# Varying a nanobody against Plasmid stabilization system protein

The target is Plasmid stabilization system protein: MTRIELAPEVADDFEWILDHLDHYRANDPAARIREIIDAIGVLASNPLIGRPTDNDNRELVIGRRSHGYLALYRYVAGIDTVFVLAVRSQREAGFER

The starting nanobody, numbered sequentially along its chain: EVQLVESGGGVVQPGRSLRLSCAASGFTFRTYAMHWVRQAPGKGLEWIGYIFLRVPTVYNPSLKSLVTISRDDSTNTLYLQMNSLRAEDTAIYYCAKLEGHFIRLTSPADLDYWGKGTLVTVSS

Co-folded model of the target and the binder:
Amino acid sequence: MTRIELAPEVADDFEWILDHLDHYRANDPAARIREIIDAIGVLASNPLIGRPTDNDNRELVIGRRSHGYLALYRYVAGIDTVFVLAVRSQREAGFER
Amino acid sequence: EVQLVESGGGVVQPGRSLRLSCAASGFTFRTYAMHWVRQAPGKGLEWIGYIFLRVPTVYNPSLKSLVTISRDDSTNTLYLQMNSLRAEDTAIYYCAKLEGHFIRLTSPADLDYWGKGTLVTVSS
Repeated sequence: MTRIELAPEVADDFEWILDHLDHYRANDPAARIREIIDAIGVLASNPLIGRPTDNDNRELVIGRRSHGYLALYRYVAGIDTVFVLAVRSQREAGFER
Repeated sequence: EVQLVESGGGVVQPGRSLRLSCAASGFTFRTYAMHWVRQAPGKGLEWIGYIFLRVPTVYNPSLKSLVTISRDDSTNTLYLQMNSLRAEDTAIYYCAKLEGHFIRLTSPADLDYWGKGTLVTVSS
């Protein structure tokens, strides 16, 4: 199975998402983070499933279009490892990068 | 240097509750998933669960109703609350973490850093 490593900054992204969901009184913000983590876990078996972007990076679309998230990641084949670089809401991030 | 120090073990009667603590130092505690693992006498390692940020804890399904994992990032402390203890819960309890920020395991033996453990003996 391909290894998945989260950049330390991803913890900050998750905290931001939690704070945002709490601010807007979303139901069960922690469950949304679990959903994101589970979706990222698919990369262990499917490291190239995300849409290619610049600089050998890829984006994984998570969840529904209007309430979804994006995980920016890179797969390094030489060490069979996915590095998750950032996670953001689709509304907050848009599709510009 | 990564250090994990468990405490709170001891002898308890069946049916009682016990809370274990794990003091962490030498790394940025907040950004890591933290795990609990136990080993009963003469048995293999049994993964209990992990906690990451404020996300709902993931538990071993067989232990889900008996334990609660929590953390306090302001004091770098991981907790394991155990309720309705039974003789089969007698074990050494360890806190542990991976070297990296990954939260998925194939086996509890894959954890990289371990405390020395704290013994819980459930005896009538």

No binder here has been made or tested; all structures and binding effects are predictions.

## The three loops and the target's helices

The first mutant makes two edits, R30Y and P56R, to the starting nanobody, our reference. Binder R30 forms a salt bridge with target D12, and P56 rests on target A30, A31 and R34. With these edits, predicted affinity falls. No reliable pose emerges, but losing the bridge or placing arginine near positive R34 could be responsible.

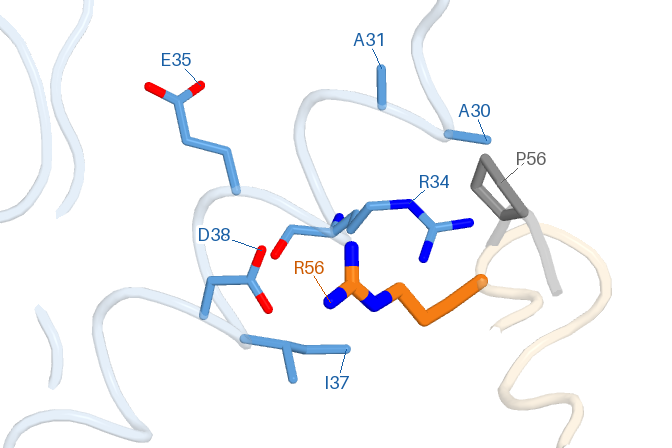
P56R overlaid on the earlier pose near target A30, A31 and R34, with the old side chain gray, the new orange and target residues blue. Throughout, dashed lines are the polar contacts of just the one model drawn; the text goes by what most predictions agree on, which may be fewer bonds.

F52T and H101R replace a ring lying against target F14 and I37, and a histidine that touches target L6 and P8 and makes a backbone hydrogen bond to E5. The prediction flags an affinity loss. The pose is uncertain, though threonine probably covers less of that nonpolar patch.

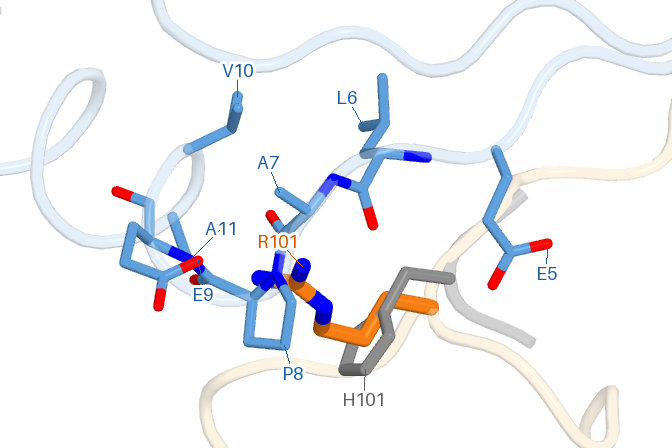
H101R overlaid on the earlier pose near target E5, L6 and P8.

R30Q and I103L alter the partners of target D12 and I37, respectively. This mutant roughly keeps its predicted affinity, and the reference stays. In a shifted pose, Q30 meets target A11 and L103 meets target R34. New packing elsewhere may offset the lost salt bridges to target D12 and D22.

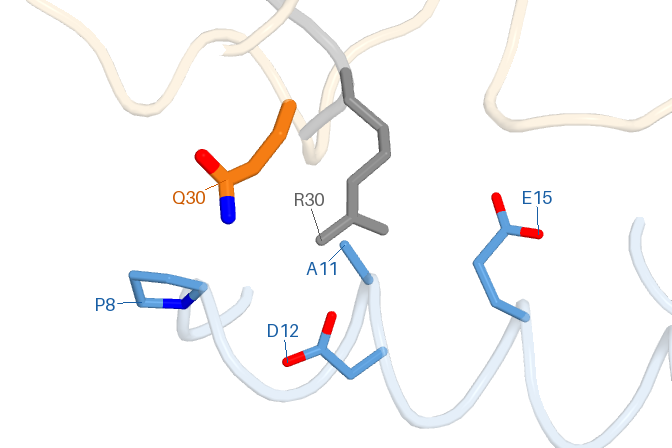
R30Q beside target A11 and D12.

F52E and H101Y revisit the ring on target F14 and I37 and the histidine along target E5, L6 and P8. So edited, the nanobody is expected to bind less readily. Its placement is unresolved, but burying glutamate among nonpolar residues would likely be costly.

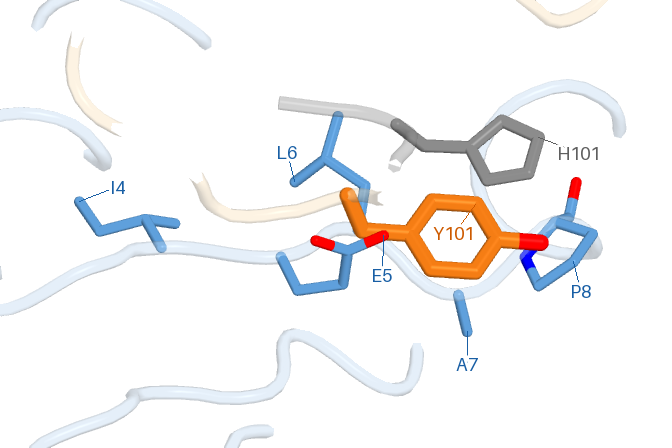
H101Y overlaid on the earlier pose near target E5, L6 and P8.

R30L replaces the arginine paired with target D12, while T57E changes a residue grazing target R34. Modelling suggests that affinity ends up lower than before. Without a dependable pose, contacts cannot explain why.

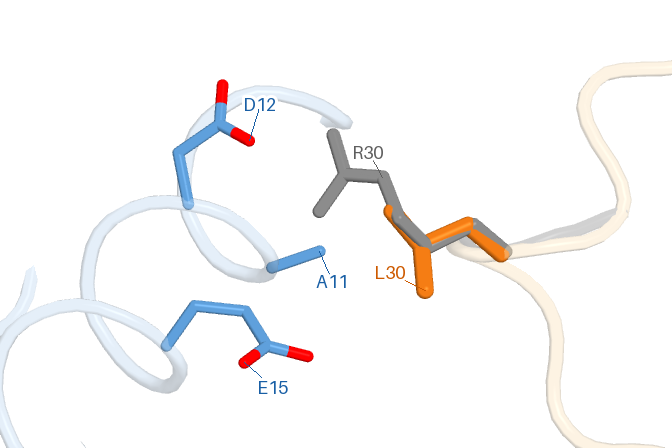
R30L overlaid on the earlier pose near target A11, D12 and E15.

## Around target P8, A11 and D12

T31R and F102N change residues resting on target A11 and I4, respectively. Judged against the reference, their predicted effect is an improvement, and both are carried forward. R31 touches target P8 and A11 and forms a salt bridge with D12. N102 only brushes target I4, while binder I103 gains contact with target I4 and I40. Either the charge pairing or the repacking could account for the gain.

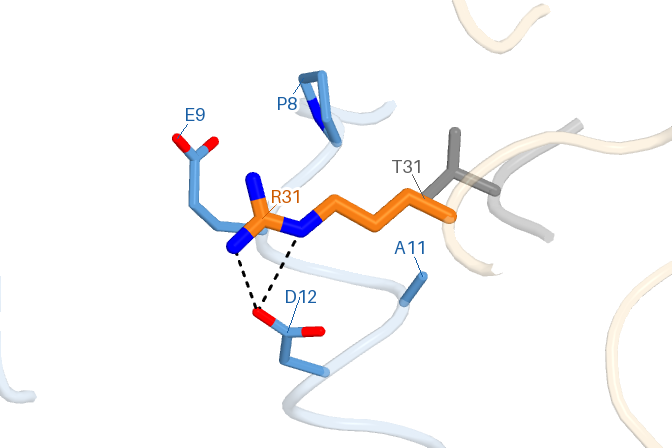
T31R beside target P8, A11 and D12.

R31M gives up that arginine, and P56Y replaces a proline now touching only target A30. With these edits, computed affinity holds about steady, so neither is kept. M31 retains only target A11, while Y56 lies against target R34 and I37. The ring's packing may compensate for the missing salt bridge.

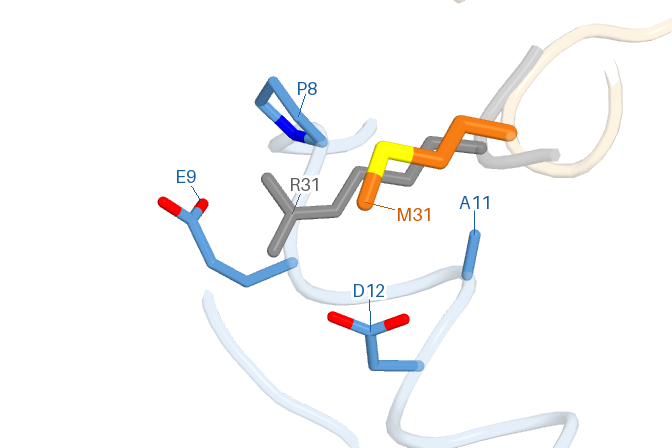
R31M beside target P8, A11 and D12.

## CDR2 and the surface around target F14

F52Y adds a hydroxyl to the ring on target A11, F14 and I37, and G100A adds a methyl where glycine skims target E5. This mutant gains predicted affinity and becomes the reference. Y52 keeps the ring's contacts and adds target L6, while A100 settles against target E5. Either small addition may tighten the fit.

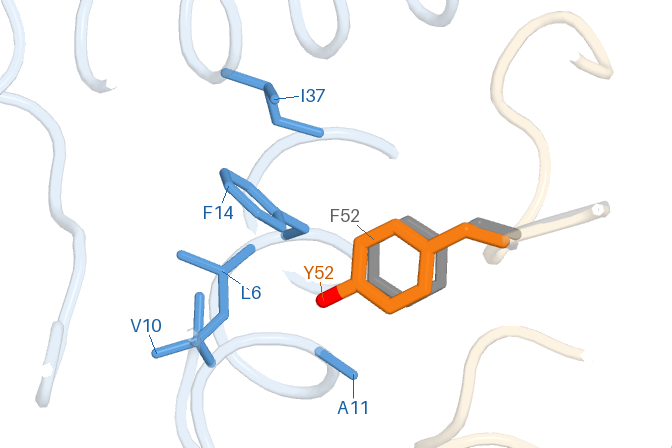
F52Y among target L6, A11, F14 and I37.

Y32V and Y52R remove two rings, one on target P8 and the other among target L6, A11, F14 and I37. The nanobody is now expected to bind far less readily. No trustworthy pose is found; arginine's charge probably suits this nonpolar patch poorly, and valine may fall short of P8.

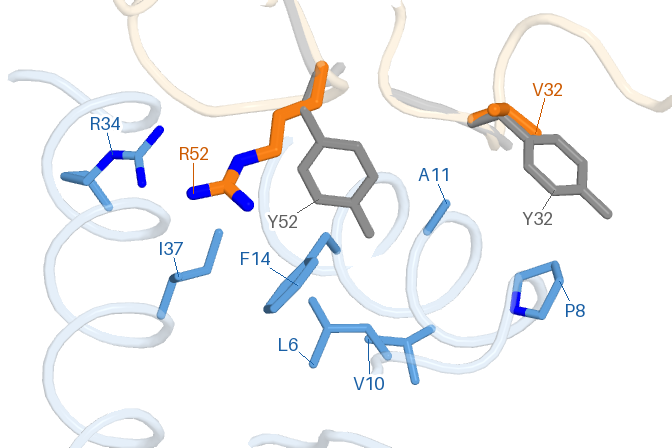
Y52R and Y32V overlaid on the earlier pose near target P8, F14 and I37.

L53W enlarges the leucine touching target A11, F14 and E15. H101L accompanies it, replacing a histidine that contacts target L6 and pairs with its backbone. The calculation leaves affinity far lower than before. The binding geometry is uncertain, although tryptophan may be too bulky here.

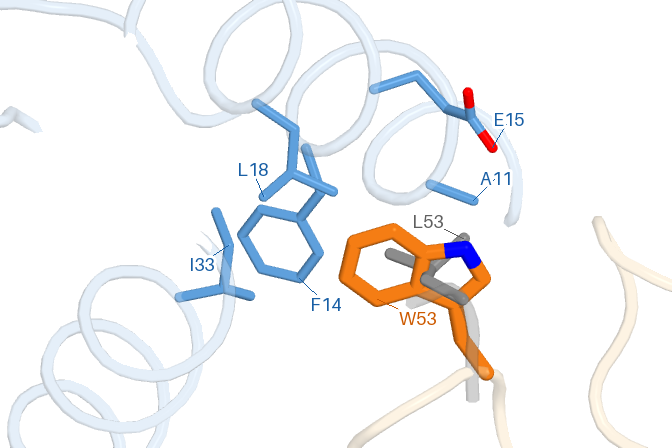
L53W near target A11, F14 and E15.

R31K swaps the positive residue on target P8, A11 and D12, and L53F puts a ring in place of the leucine on target A11, F14 and E15. Relative to the reference, predicted binding is reduced. K31 preserves arginine's contacts, but F53 trades target A11 for L18. Binder Y52 also loses A11, and R54 loses its bridge to target D22, suggesting that the ring unsettles its neighbours.

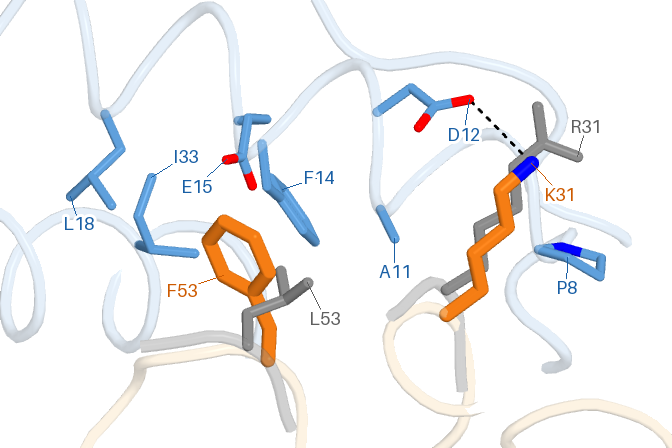
L53F and R31K near target A11, D12, F14 and L18.

R31V and Y52I put branched aliphatic side chains in place of the arginine at target D12 and the ring at target F14 and I37. With this pair, predicted affinity falls sharply. The model cannot place the mutant reliably; plausibly, it loses a salt bridge and broad aromatic packing together.

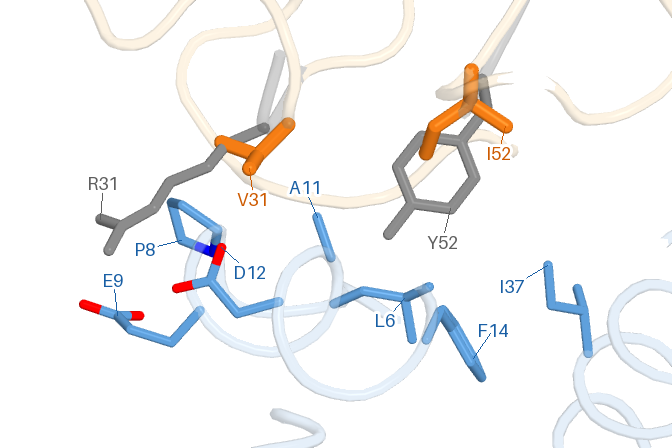
R31V and Y52I overlaid on the earlier pose near target D12, F14 and I37.

L53D makes the residue on target A11, F14 and E15 acidic, and A100G removes the methyl touching target E5. The prediction signals a large affinity loss. No clear pose results, but aspartate would likely repel E15 and forfeit leucine's nonpolar contact.

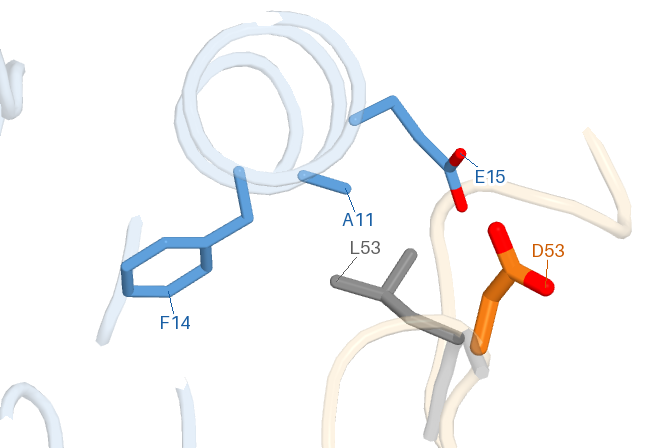
L53D overlaid on the earlier pose near target A11, F14 and E15.

L53F returns at that leucine, now with I103A, which shortens a residue touching target I4, L6, I37 and I40. This mutant loses a great deal of predicted affinity. F53 shifts contacts as before, while A103 scarcely reaches target I4 and I37. The drop exceeds that of the earlier L53F mutant, suggesting that isoleucine's bulk matters.

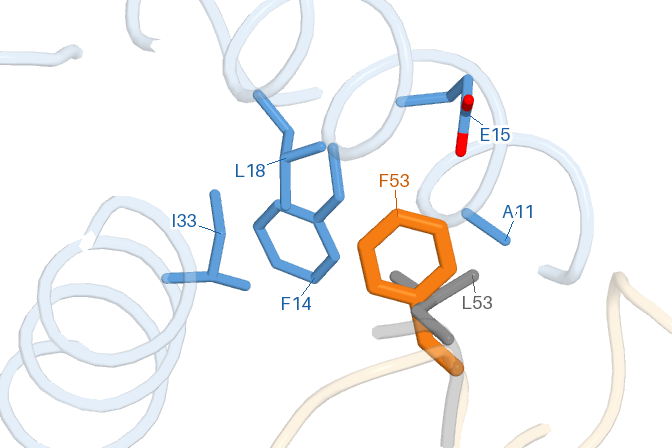
L53F beside target F14, E15 and L18.

L53K and P56Y replace the leucine on target A11, F14 and E15 and the proline on target A30. The edited nanobody is predicted to bind less readily. Y56 again meets target R34 and I37. K53 forms a salt bridge with target E15 but leaves F14, and binder R54 loses target E15, L18 and D19. The adjacent positive residues may compete for one acidic patch.

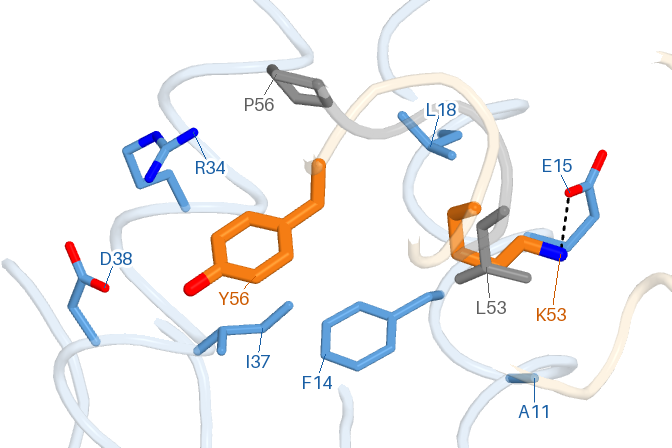
L53K and P56Y near target E15, R34 and I37.

## Around target R34, I37 and the neighbouring strand

P56Y again replaces the proline on target A30, this time alongside R104F, where arginine touches target M1, I4 and A44. The model puts affinity far higher than before, and this mutant becomes the reference. Y56 covers target R34 and I37, F104 lies across target I4, I37, I40 and G41, and binder T57 gains a backbone hydrogen bond to R34. Phenylalanine probably suits this nonpolar surface, where glycine leaves room for a ring, but neither edit is tested alone.

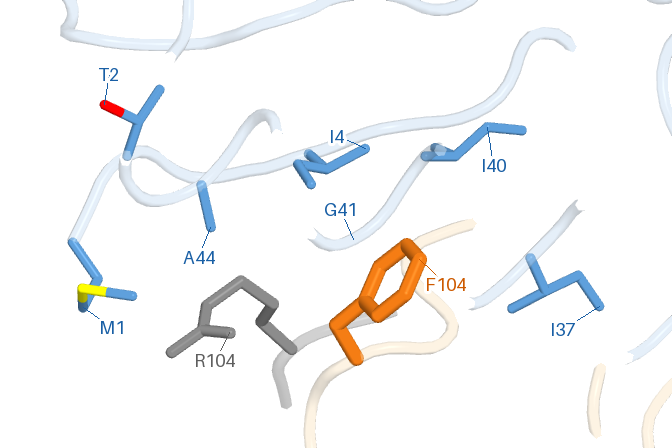
R104F among target I4, I37, I40 and G41.

V58E changes a residue with no lasting target contact, and H101K changes the histidine on target L6 and P8. Against the reference, the computed effect is a large reduction in binding. E58 pairs with target R34 but sits close to negative D38, while K101 keeps histidine's contacts. Repulsion or a poorly accommodated lysine charge may contribute, though the contacts hardly explain so large a loss.

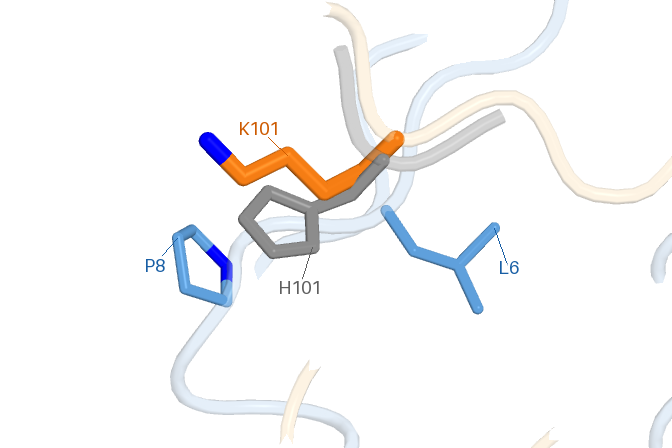
H101K beside target L6 and P8.

L53Y and V55Y enlarge the leucine on target A11, F14 and E15 and the valine on target L18, A30 and I33. With both rings added, predicted affinity falls. Y53 leaves A11 and extends to L18 and I33, while Y55 retains only L18. Binder Y52, R54 and T57 lose contacts with target I37, D22 and R34, respectively, perhaps through crowding.

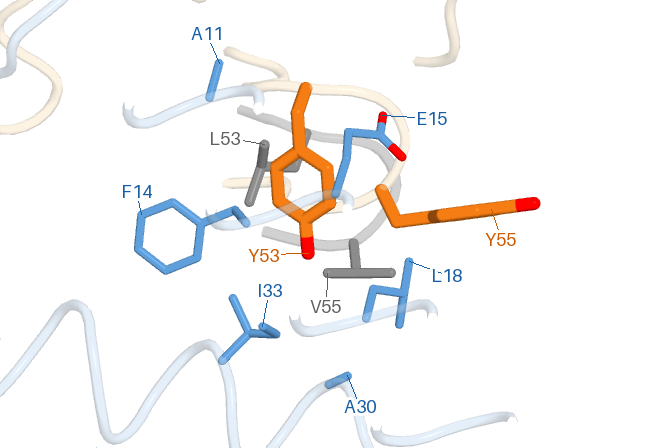
L53Y and V55Y near target F14, L18 and I33.

## The whole interface

The best design carries T31R, F52Y, P56Y, G100A, F102N and R104F, and is predicted to bind far better than the start: EVQLVESGGGVVQPGRSLRLSCAASGFTFRRYAMHWVRQAPGKGLEWIGYIYLRVYTVYNPSLKSLVTISRDDSTNTLYLQMNSLRAEDTAIYYCAKLEAHNIFLTSPADLDYWGKGTLVTVSS

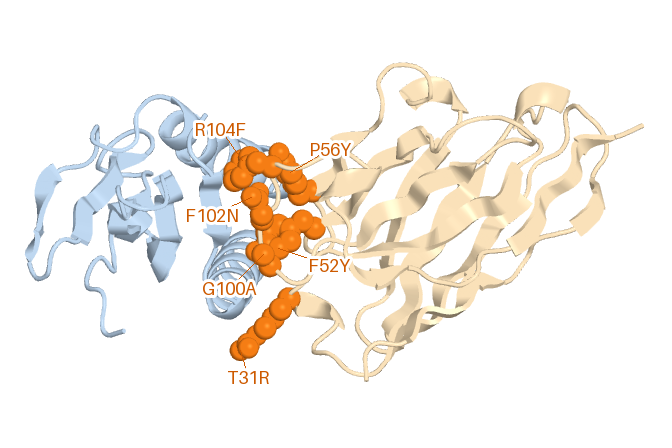
The final complex, with the target pale blue, the binder pale orange and side chains that differ from the start as orange spheres.

The predictions favor a nonpolar centre: aromatic binder residues Y52, Y56 and F104, together with the bulky aliphatic I103, gather around target I37. They also favor moderately sized L53 and V55 near target F14 and L18. Around this centre, they prefer positive side chains facing acidic ones, with binder R30 and R31 at target D12, and binder R54 at target E15, D19 and D22. Binder H101 and N102 hydrogen-bond to the target strand's backbone at L6 and I4.

In the binder, the predictions discourage losing the ring at 52, putting rings or charges at 53, shrinking 103 to alanine and replacing H101. Because every mutant pairs two edits, these preferences for single positions remain inferences.